Researcher: The target is a glutathione transferase from Decapoda: MTYQLKYLSLRARGEAVRWVLKVAGVTYTEETIDIFREWPGRKHEFKFRKVPELVVDGKPLHQTTVICRFLGERHDLASGDLWTTTRQMEVVEALHDLANSMASALMARVQGDEERQKVMVGLAEAQFPVVLSNIEERITNKGWILSQQMTWVDVFIAAYLDVYENYFPGEVAKFPLCEALRRRVQDMPVIKAWREERPPWHPFEDPQGLVAPSGGPP

The starting minibinder is: SLLDLGLSDEARAELAFAISFDGSLADFWDDDGKPTPELRRAIVNILRKHKGEEAAEKYLAST

Backbone model:
Amino acid sequence: MTYQLKYLSLRARGEAVRWVLKVAGVTYTEETIDIFREWPGRKHEFKFRKVPELVVDGKPLHQTTVICRFLGERHDLASGDLWTTTRQMEVVEALHDLANSMASALMARVQGDEERQKVMVGLAEAQFPVVLSNIEERITNKGWILSQQMTWVDVFIAAYLDVYENYFPGEVAKFPLCEALRRRVQDMPVIKAWREERPPWHPFEDPQGLVAPSGGPP
Amino acid sequence: SLLDLGLSDEARAELAFAISFDGSLADFWDDDGKPTPELRRAIVNILRKHKGEEAAEKYLAST
């Protein structure tokens, strides 16, 4: 089984895939695409004109949540129960919707559209406690979402909550089970090692760093 | 091109993150690889913020 991840030189929507790959203990390579120099001329190479893409034995797979679920199911990082996985996907999709609201707020900010930014931030702030409360209700006494063992969903959620914490510092901490999940996954040896290894060009998720938009090495 | 605008690493990173986190990554460039109006609005504002009004106006005049 060969895996090649194709993504930008950023954490953004690709980092959850990296965390799931690392937790699954699989070997993969990464091709980094420069967002300004390469992406405009290369976007047509990708089925939905988006990344991340995971190439699995030469066959491309698209969409972050689809990729993460595939890896979880293949590498014993899934519940194995249809109803459990279906209910886990509810909070996966809800958190993904929240991320889209945050993405809209960020775009409005960089465009200087203060009115739209205010609206989009307000929507994200209203949605955040609803989503995290629903995640909290699904965390079992073992600390995993609807499961007695860690699944790809826990890893995915932790990666996205880590991104959200960078933009709303202290807000995840108001939800102690979500905060505990985030820290537990973040502190796994394989994830800690990756966080130390990854290039410093991820400033949005590392407030101490600066990054050039051009690609860094995998 | 966008890389020729003399933006700092911080300005480029801010723009890159907003573009990459948006679900419509491809829609920021047209089929000829030129910035769409949505990306141009972001470029203009980032230039104004980080290099001043003259830089933003020069960019607008060139597009």

Modeller: All structures and binding changes here are computed from modelled interfaces, not measured.

Researcher: The first design is Glu14Tyr/Leu25Ala. The binder's Glu14, in helix 1, touches target Val110, and its loop residue Leu25 touches target Trp39. How does it fare?

Modeller: It ranks far lower than the start, which remains the reference. No reliable placement emerges, though shortening Leu25 may cost contact with the tryptophan.

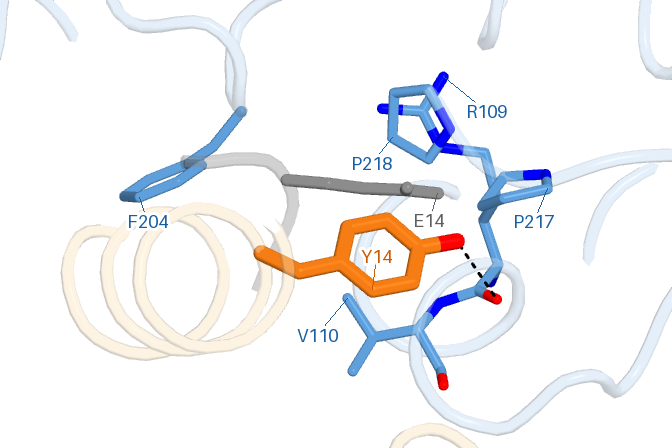
Glu14Tyr near target Arg109, Val110 and Phe204, with the old side chain gray, the new one orange and target residues blue. Here and below, any dashes link polar atoms that lie close in one sampled model; the description keeps to bonds found in a majority of the models.

Researcher: What about Ile19Phe/Asn45Glu? Ile19 meets target Ile35. Asn45, in helix 2, lies against target Val110, Gln111 and Gly112, hydrogen bonding to the Val110 backbone.

Modeller: The pair is predicted to be very damaging. Its binding mode is uncertain, but glutamate cannot donate a side-chain hydrogen bond as asparagine can, which may matter.

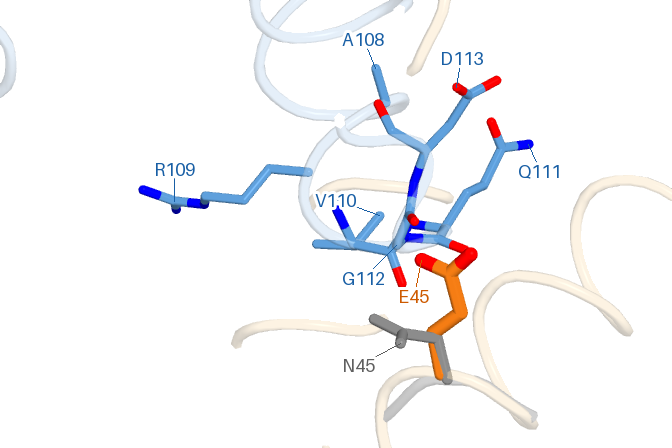
Asn45Glu beside target Val110, Gln111 and Gly112.

Researcher: And Asp31Tyr/Asn45Trp, which replaces that asparagine and the loop aspartate paired with target Arg49?

Modeller: It is far inferior by the score, with no dependable structure. Tyrosine cannot form the salt bridge, and tryptophan may be too bulky; either could be responsible.

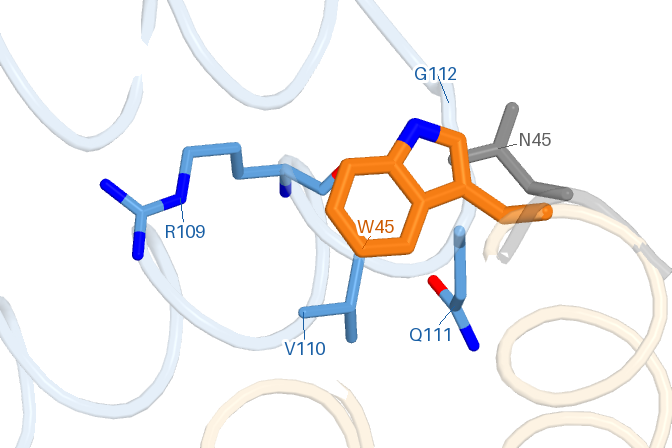
Asn45Trp with target Arg109 through Gly112.

Researcher: Trp29Phe/Gly33Phe alters the loop. Trp29 contacts target Trp39 and Pro40, and its backbone bonds to Lys43. Gly33 grazes Pro40.

Modeller: This is predicted to diminish binding sharply. The docking is unresolved, so I can only suggest that the loop needs the larger ring or glycine's flexibility.

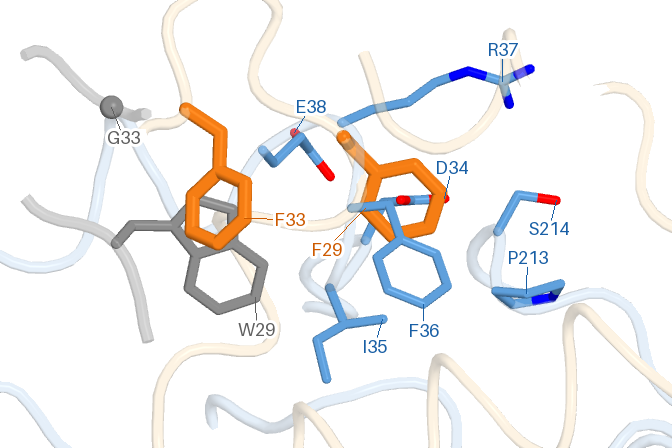
Trp29Phe/Gly33Phe with target Ile35, Phe36 and Arg37.

Researcher: How about Glu14Tyr/Leu15Tyr, where the old residues touch target Val110 and Phe36, respectively?

Modeller: It ranks much lower and finds no convincing position. Both designs with Tyr14 fare poorly, but neither isolates it.

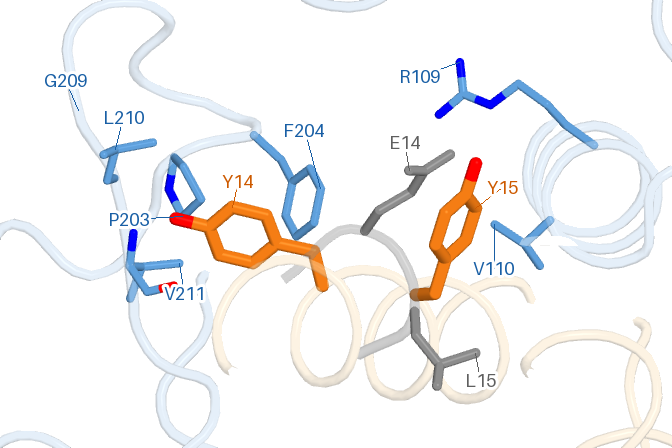
Glu14Tyr/Leu15Tyr near target Val110, Pro203 and Phe204.

Researcher: Next is Phe17Val/Phe21Trp, in helix 1. Phe17 contacts target Leu106 and Phe204. Phe21 sits among target Ala12, Arg13, Ala99, Ala103 and Val163, with a backbone hydrogen bond to Arg13.

Modeller: This is predicted to boost binding and becomes the reference. Trp21 keeps those contacts and adds target Met102, Leu106 and Tyr160, while Val17 touches target Glu205. The larger ring probably fills the pocket better, perhaps using room that valine frees, though the two effects are inseparable.

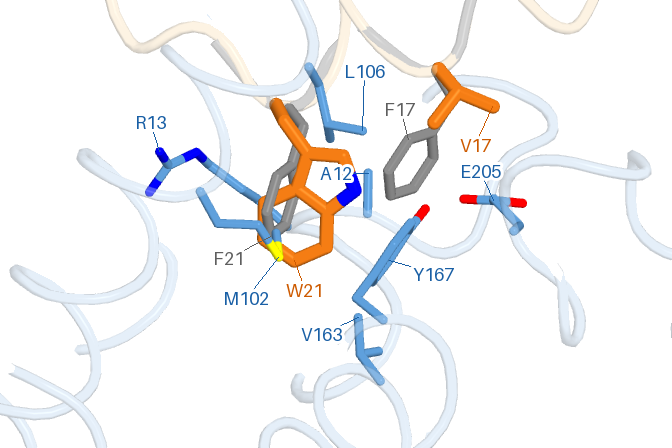
Phe17Val/Phe21Trp among target Arg13, Met102, Leu106, Val163 and Glu205.

Researcher: From there, what does Leu15Tyr/Val17Ile/Ala26Gln do? Leu15 skims target Phe36, Val17 meets Glu205, and the binder's loop residue Ala26 touches target Arg49 and Lys43, bonding to the latter through its backbone.

Modeller: It is predicted to destabilize the complex greatly. All three side chains grow, so crowding is plausible, but no trustworthy structure shows where.

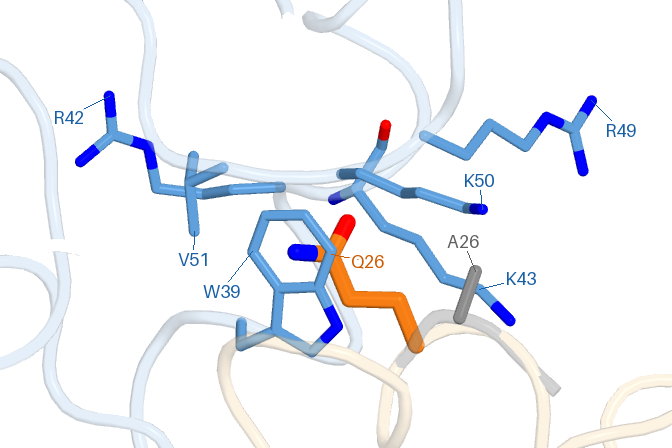
Ala26Gln near target Trp39, Lys43 and Arg49.

Researcher: And Glu10Trp/Ser20Phe? Glu10 has no steady partner, while Ser20 brushes target Tyr7, Leu8, Leu10, Ala12, Arg13 and Ile35.

Modeller: It ranks far lower, and the binder's placement is unclear. With so many neighbours, position 20 may lack room for a ring.

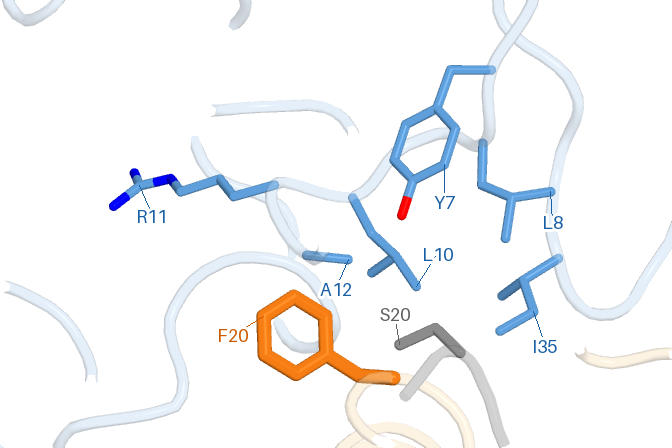
Ser20Phe among target Tyr7, Leu8, Leu10 and Ile35.

Researcher: Glu14Met/Ser20Leu/Glu38Tyr changes that serine too. Glu14 now touches target Val110 and Phe204, and Glu38, in helix 2, bonds through its backbone to target Gln111.

Modeller: The design is much inferior by the score. Met14 keeps only Val110, Leu20 meets target Leu8, Leu10 and Ala12, and Tyr38 retains the bond and reaches target Met107. The binder's Ala26 loses its bond to Lys43, so the added bulk may displace the loop.

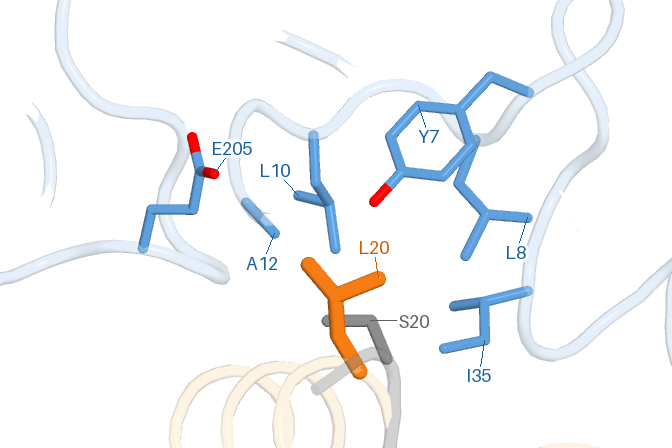
Ser20Leu beside target Leu8, Leu10 and Ala12.

Researcher: What of Leu3Arg/Glu10Arg/Ala26Glu? Leu3 contacts target Phe36 and Arg37, Glu10 is free, and Ala26 adjoins target Lys43 and Arg49.

Modeller: It is predicted to be severely damaging, despite offering glutamate to two basic residues. Arg3 might repel Arg37, but without a credible arrangement the cause stays open.

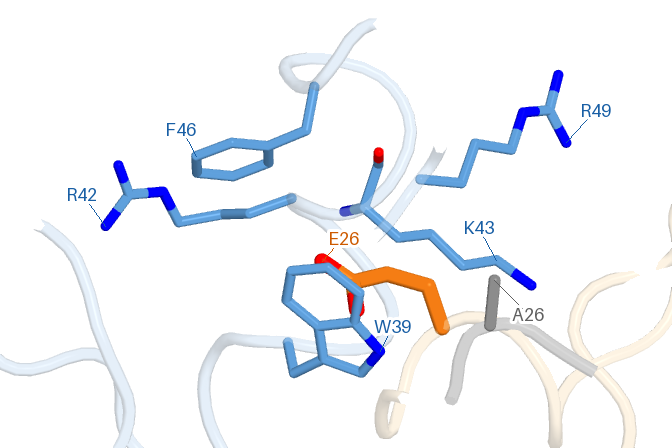
Ala26Glu near target Arg42, Lys43 and Arg49.

Researcher: Then comes Glu14Ile/Ile46Trp. Both old residues touch target Val110, and Glu14 also touches Phe204.

Modeller: It ranks far below the reference, with no settled binding mode. Tryptophan may overfill the space beside Val110, although Ile14 could also contribute.

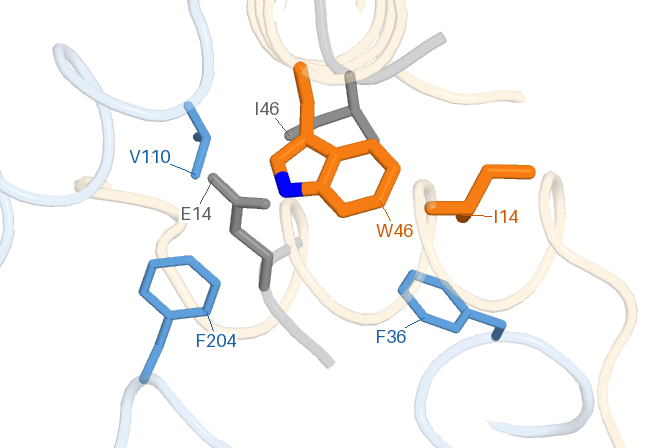
Glu14Ile/Ile46Trp with target Phe36, Val110 and Phe204.

Researcher: How does Glu10Leu/Glu38Asp compare, replacing the unengaged glutamate and the one bonded to target Gln111?

Modeller: It is predicted to be tolerated, ranking about level, and the reference stays. Leu10 reaches target Phe204 without evident benefit. Asp38 keeps the bond, which makes sense for a backbone interaction.

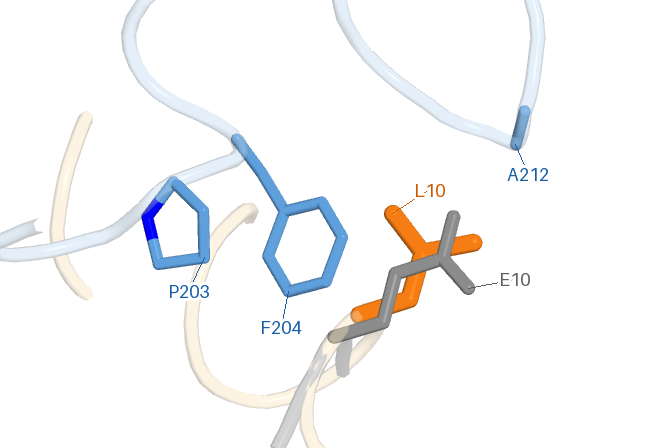
Glu10Leu near target Pro203 and Phe204.

Researcher: And Leu2Phe/Glu14Ala/Arg41Lys? Leu2 meets target Phe36, Glu14 meets Val110 and Phe204, and the binder's Arg41 meets target Gln111.

Modeller: The score is essentially unchanged, so none is kept. Phe2 still touches Phe36, Ala14 touches target Pro218 instead, and Lys41 adds a salt bridge to target Asp113. Losses elsewhere, including binder Ala16 against target Ile35, may offset the gains.

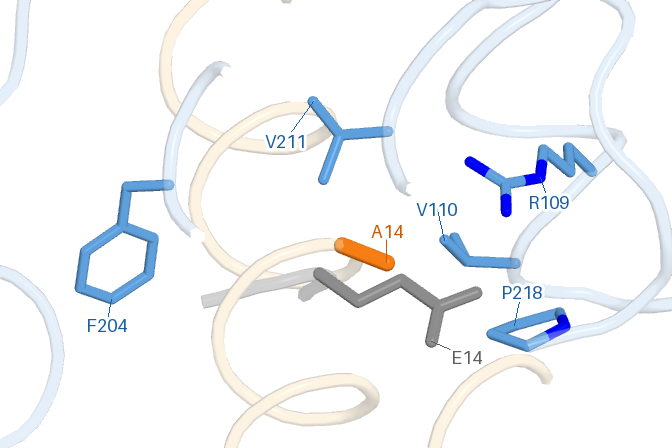
Glu14Ala with target Val110, Phe204 and Pro218.

Researcher: What about Ala13Ser/Ser20Ala/Glu38Ala? Ala13 rests against target His202, Ser20 skims the pocket around target Leu10, and Glu38 has its backbone bond to Gln111.

Modeller: This is predicted to be advantageous and becomes the reference. Ser13 hydrogen bonds to His202 and touches target Phe204, Ala20 settles against Leu10, and Ala38 preserves the bond. The new hydroxyl and a small nonpolar group beside leucine may both help, but neither is isolated.

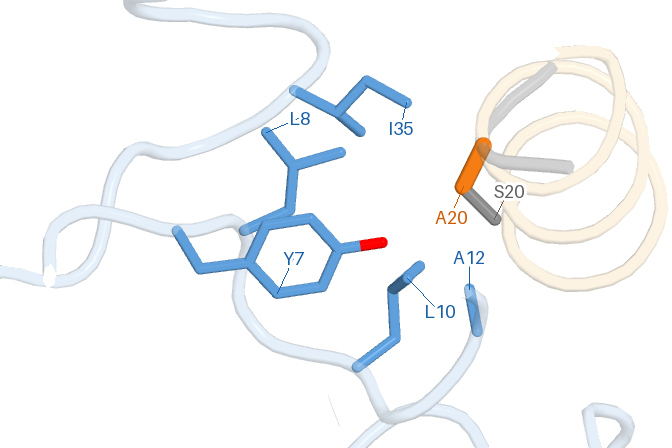
Ser20Ala among target Leu8, Leu10, Ala12 and Ile35.

Researcher: Ser13Pro/Asn45Asp replaces the residues hydrogen bonded to target His202 and the Val110 backbone. What happens?

Modeller: It is predicted to diminish binding greatly. Both bonds disappear: Pro13 merely touches His202, and Asp45 bonds to target Gln111 instead. Those losses probably matter, and proline may also strain helix 1.

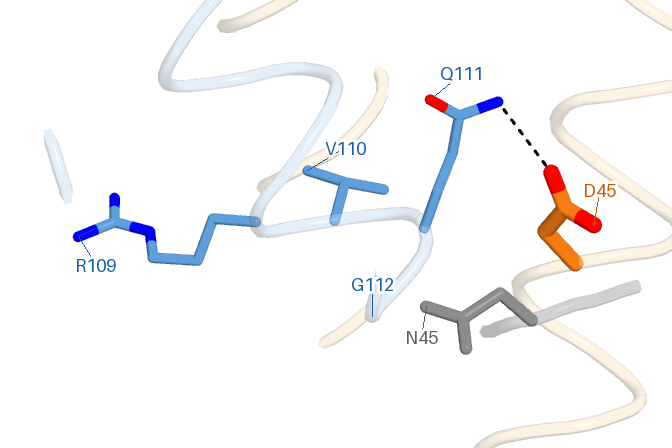
Asn45Asp beside target Val110, Gln111 and Gly112.

Researcher: And Arg12Tyr/Ala20Ser/Asp22Asn? Arg12 grazes target Phe36, Ala20 contacts Leu10, and the binder's Asp22 is loosely near target Arg13, Ala103 and Met107.

Modeller: It ranks about the same, leaving the reference in place. Tyr12 engages Phe36, Ser20 still meets Leu10, and Asn22 bonds to the Ala103 backbone. The loop's lost contact with target Trp39 and lost bond from Ala26 to Lys43 may cancel any gain. Position 20 seems to accept either small residue.

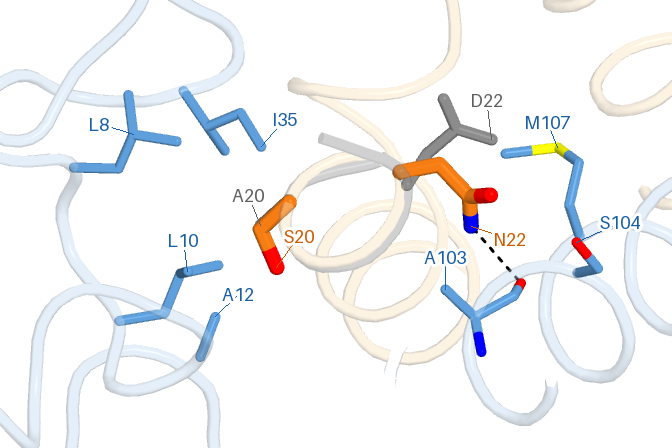
Ala20Ser/Asp22Asn with target Leu10, Ala103 and Met107.

Researcher: What about Glu14Ile/Ala42Tyr? Glu14 now forms a salt bridge with target Arg109 and touches Val110. Ala42, in helix 2, contacts target Val110 and Gln111.

Modeller: It ranks lower and is not kept. Ile14 touches Val110 and Phe204 but cannot make the salt bridge, and Tyr42 trades Val110 for target Met107. The binder's Ala18 loses Val110 and Trp21 loses Leu106, suggesting that extra bulk shifts helix 1.

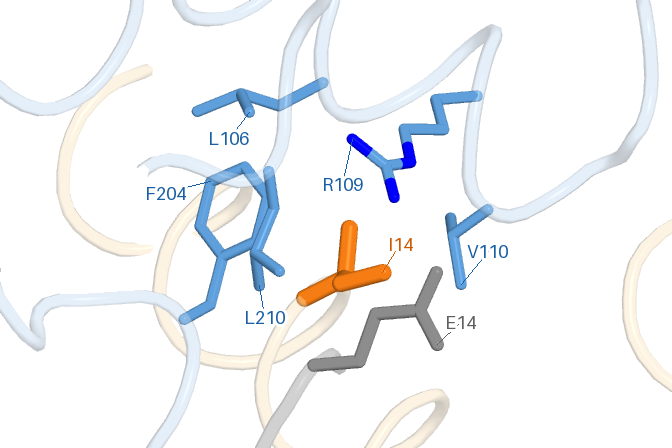
Glu14Ile near target Arg109, Val110 and Phe204.

Researcher: Which design is best overall?

Modeller: The one carrying Ala13Ser/Phe17Val/Ser20Ala/Phe21Trp/Glu38Ala, which ranks far higher than the start and has a confidently predicted interface: SLLDLGLSDEARSELAVAIAWDGSLADFWDDDGKPTPALRRAIVNILRKHKGEEAAEKYLAST

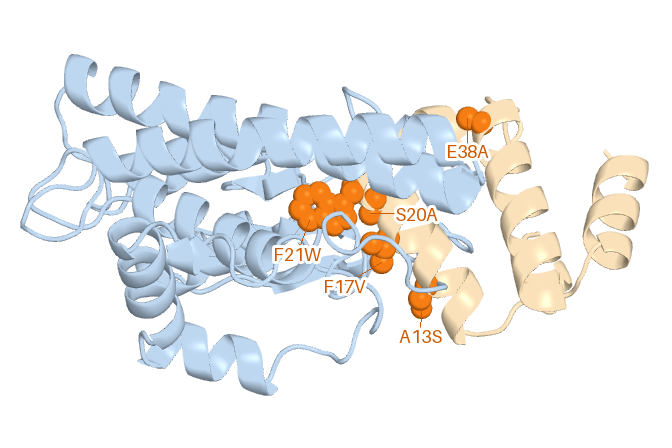
The final complex, with the target pale blue, the binder pale orange and side chains that differ from the start as orange spheres.

Researcher: What does this target want from a binder?

Modeller: The predictions favor a large aromatic at binder position 21, in the pocket lined by target Met102, Leu106, Tyr160 and Val163, paired with valine at 17. They favor a small residue at 20 and serine at 13, bonding to target His202.

In the binder's loop, they favor keeping Leu25 and Trp29 against target Trp39, a small Ala26 by target Lys43, and Asp31 paired with target Arg49. Around target Val110, they favor compact nonpolar residues at binder positions 18, 42 and 46, with Asn45 bonding to the backbone. Position 38 binds through its own backbone and needs no acidic group.

Designs with bulk at 14, 15, 20, 26, 42 or 46, proline at 13, or any tested replacement of Asn45 all rank lower. Those changes are best avoided, though each comes with others that may share the blame.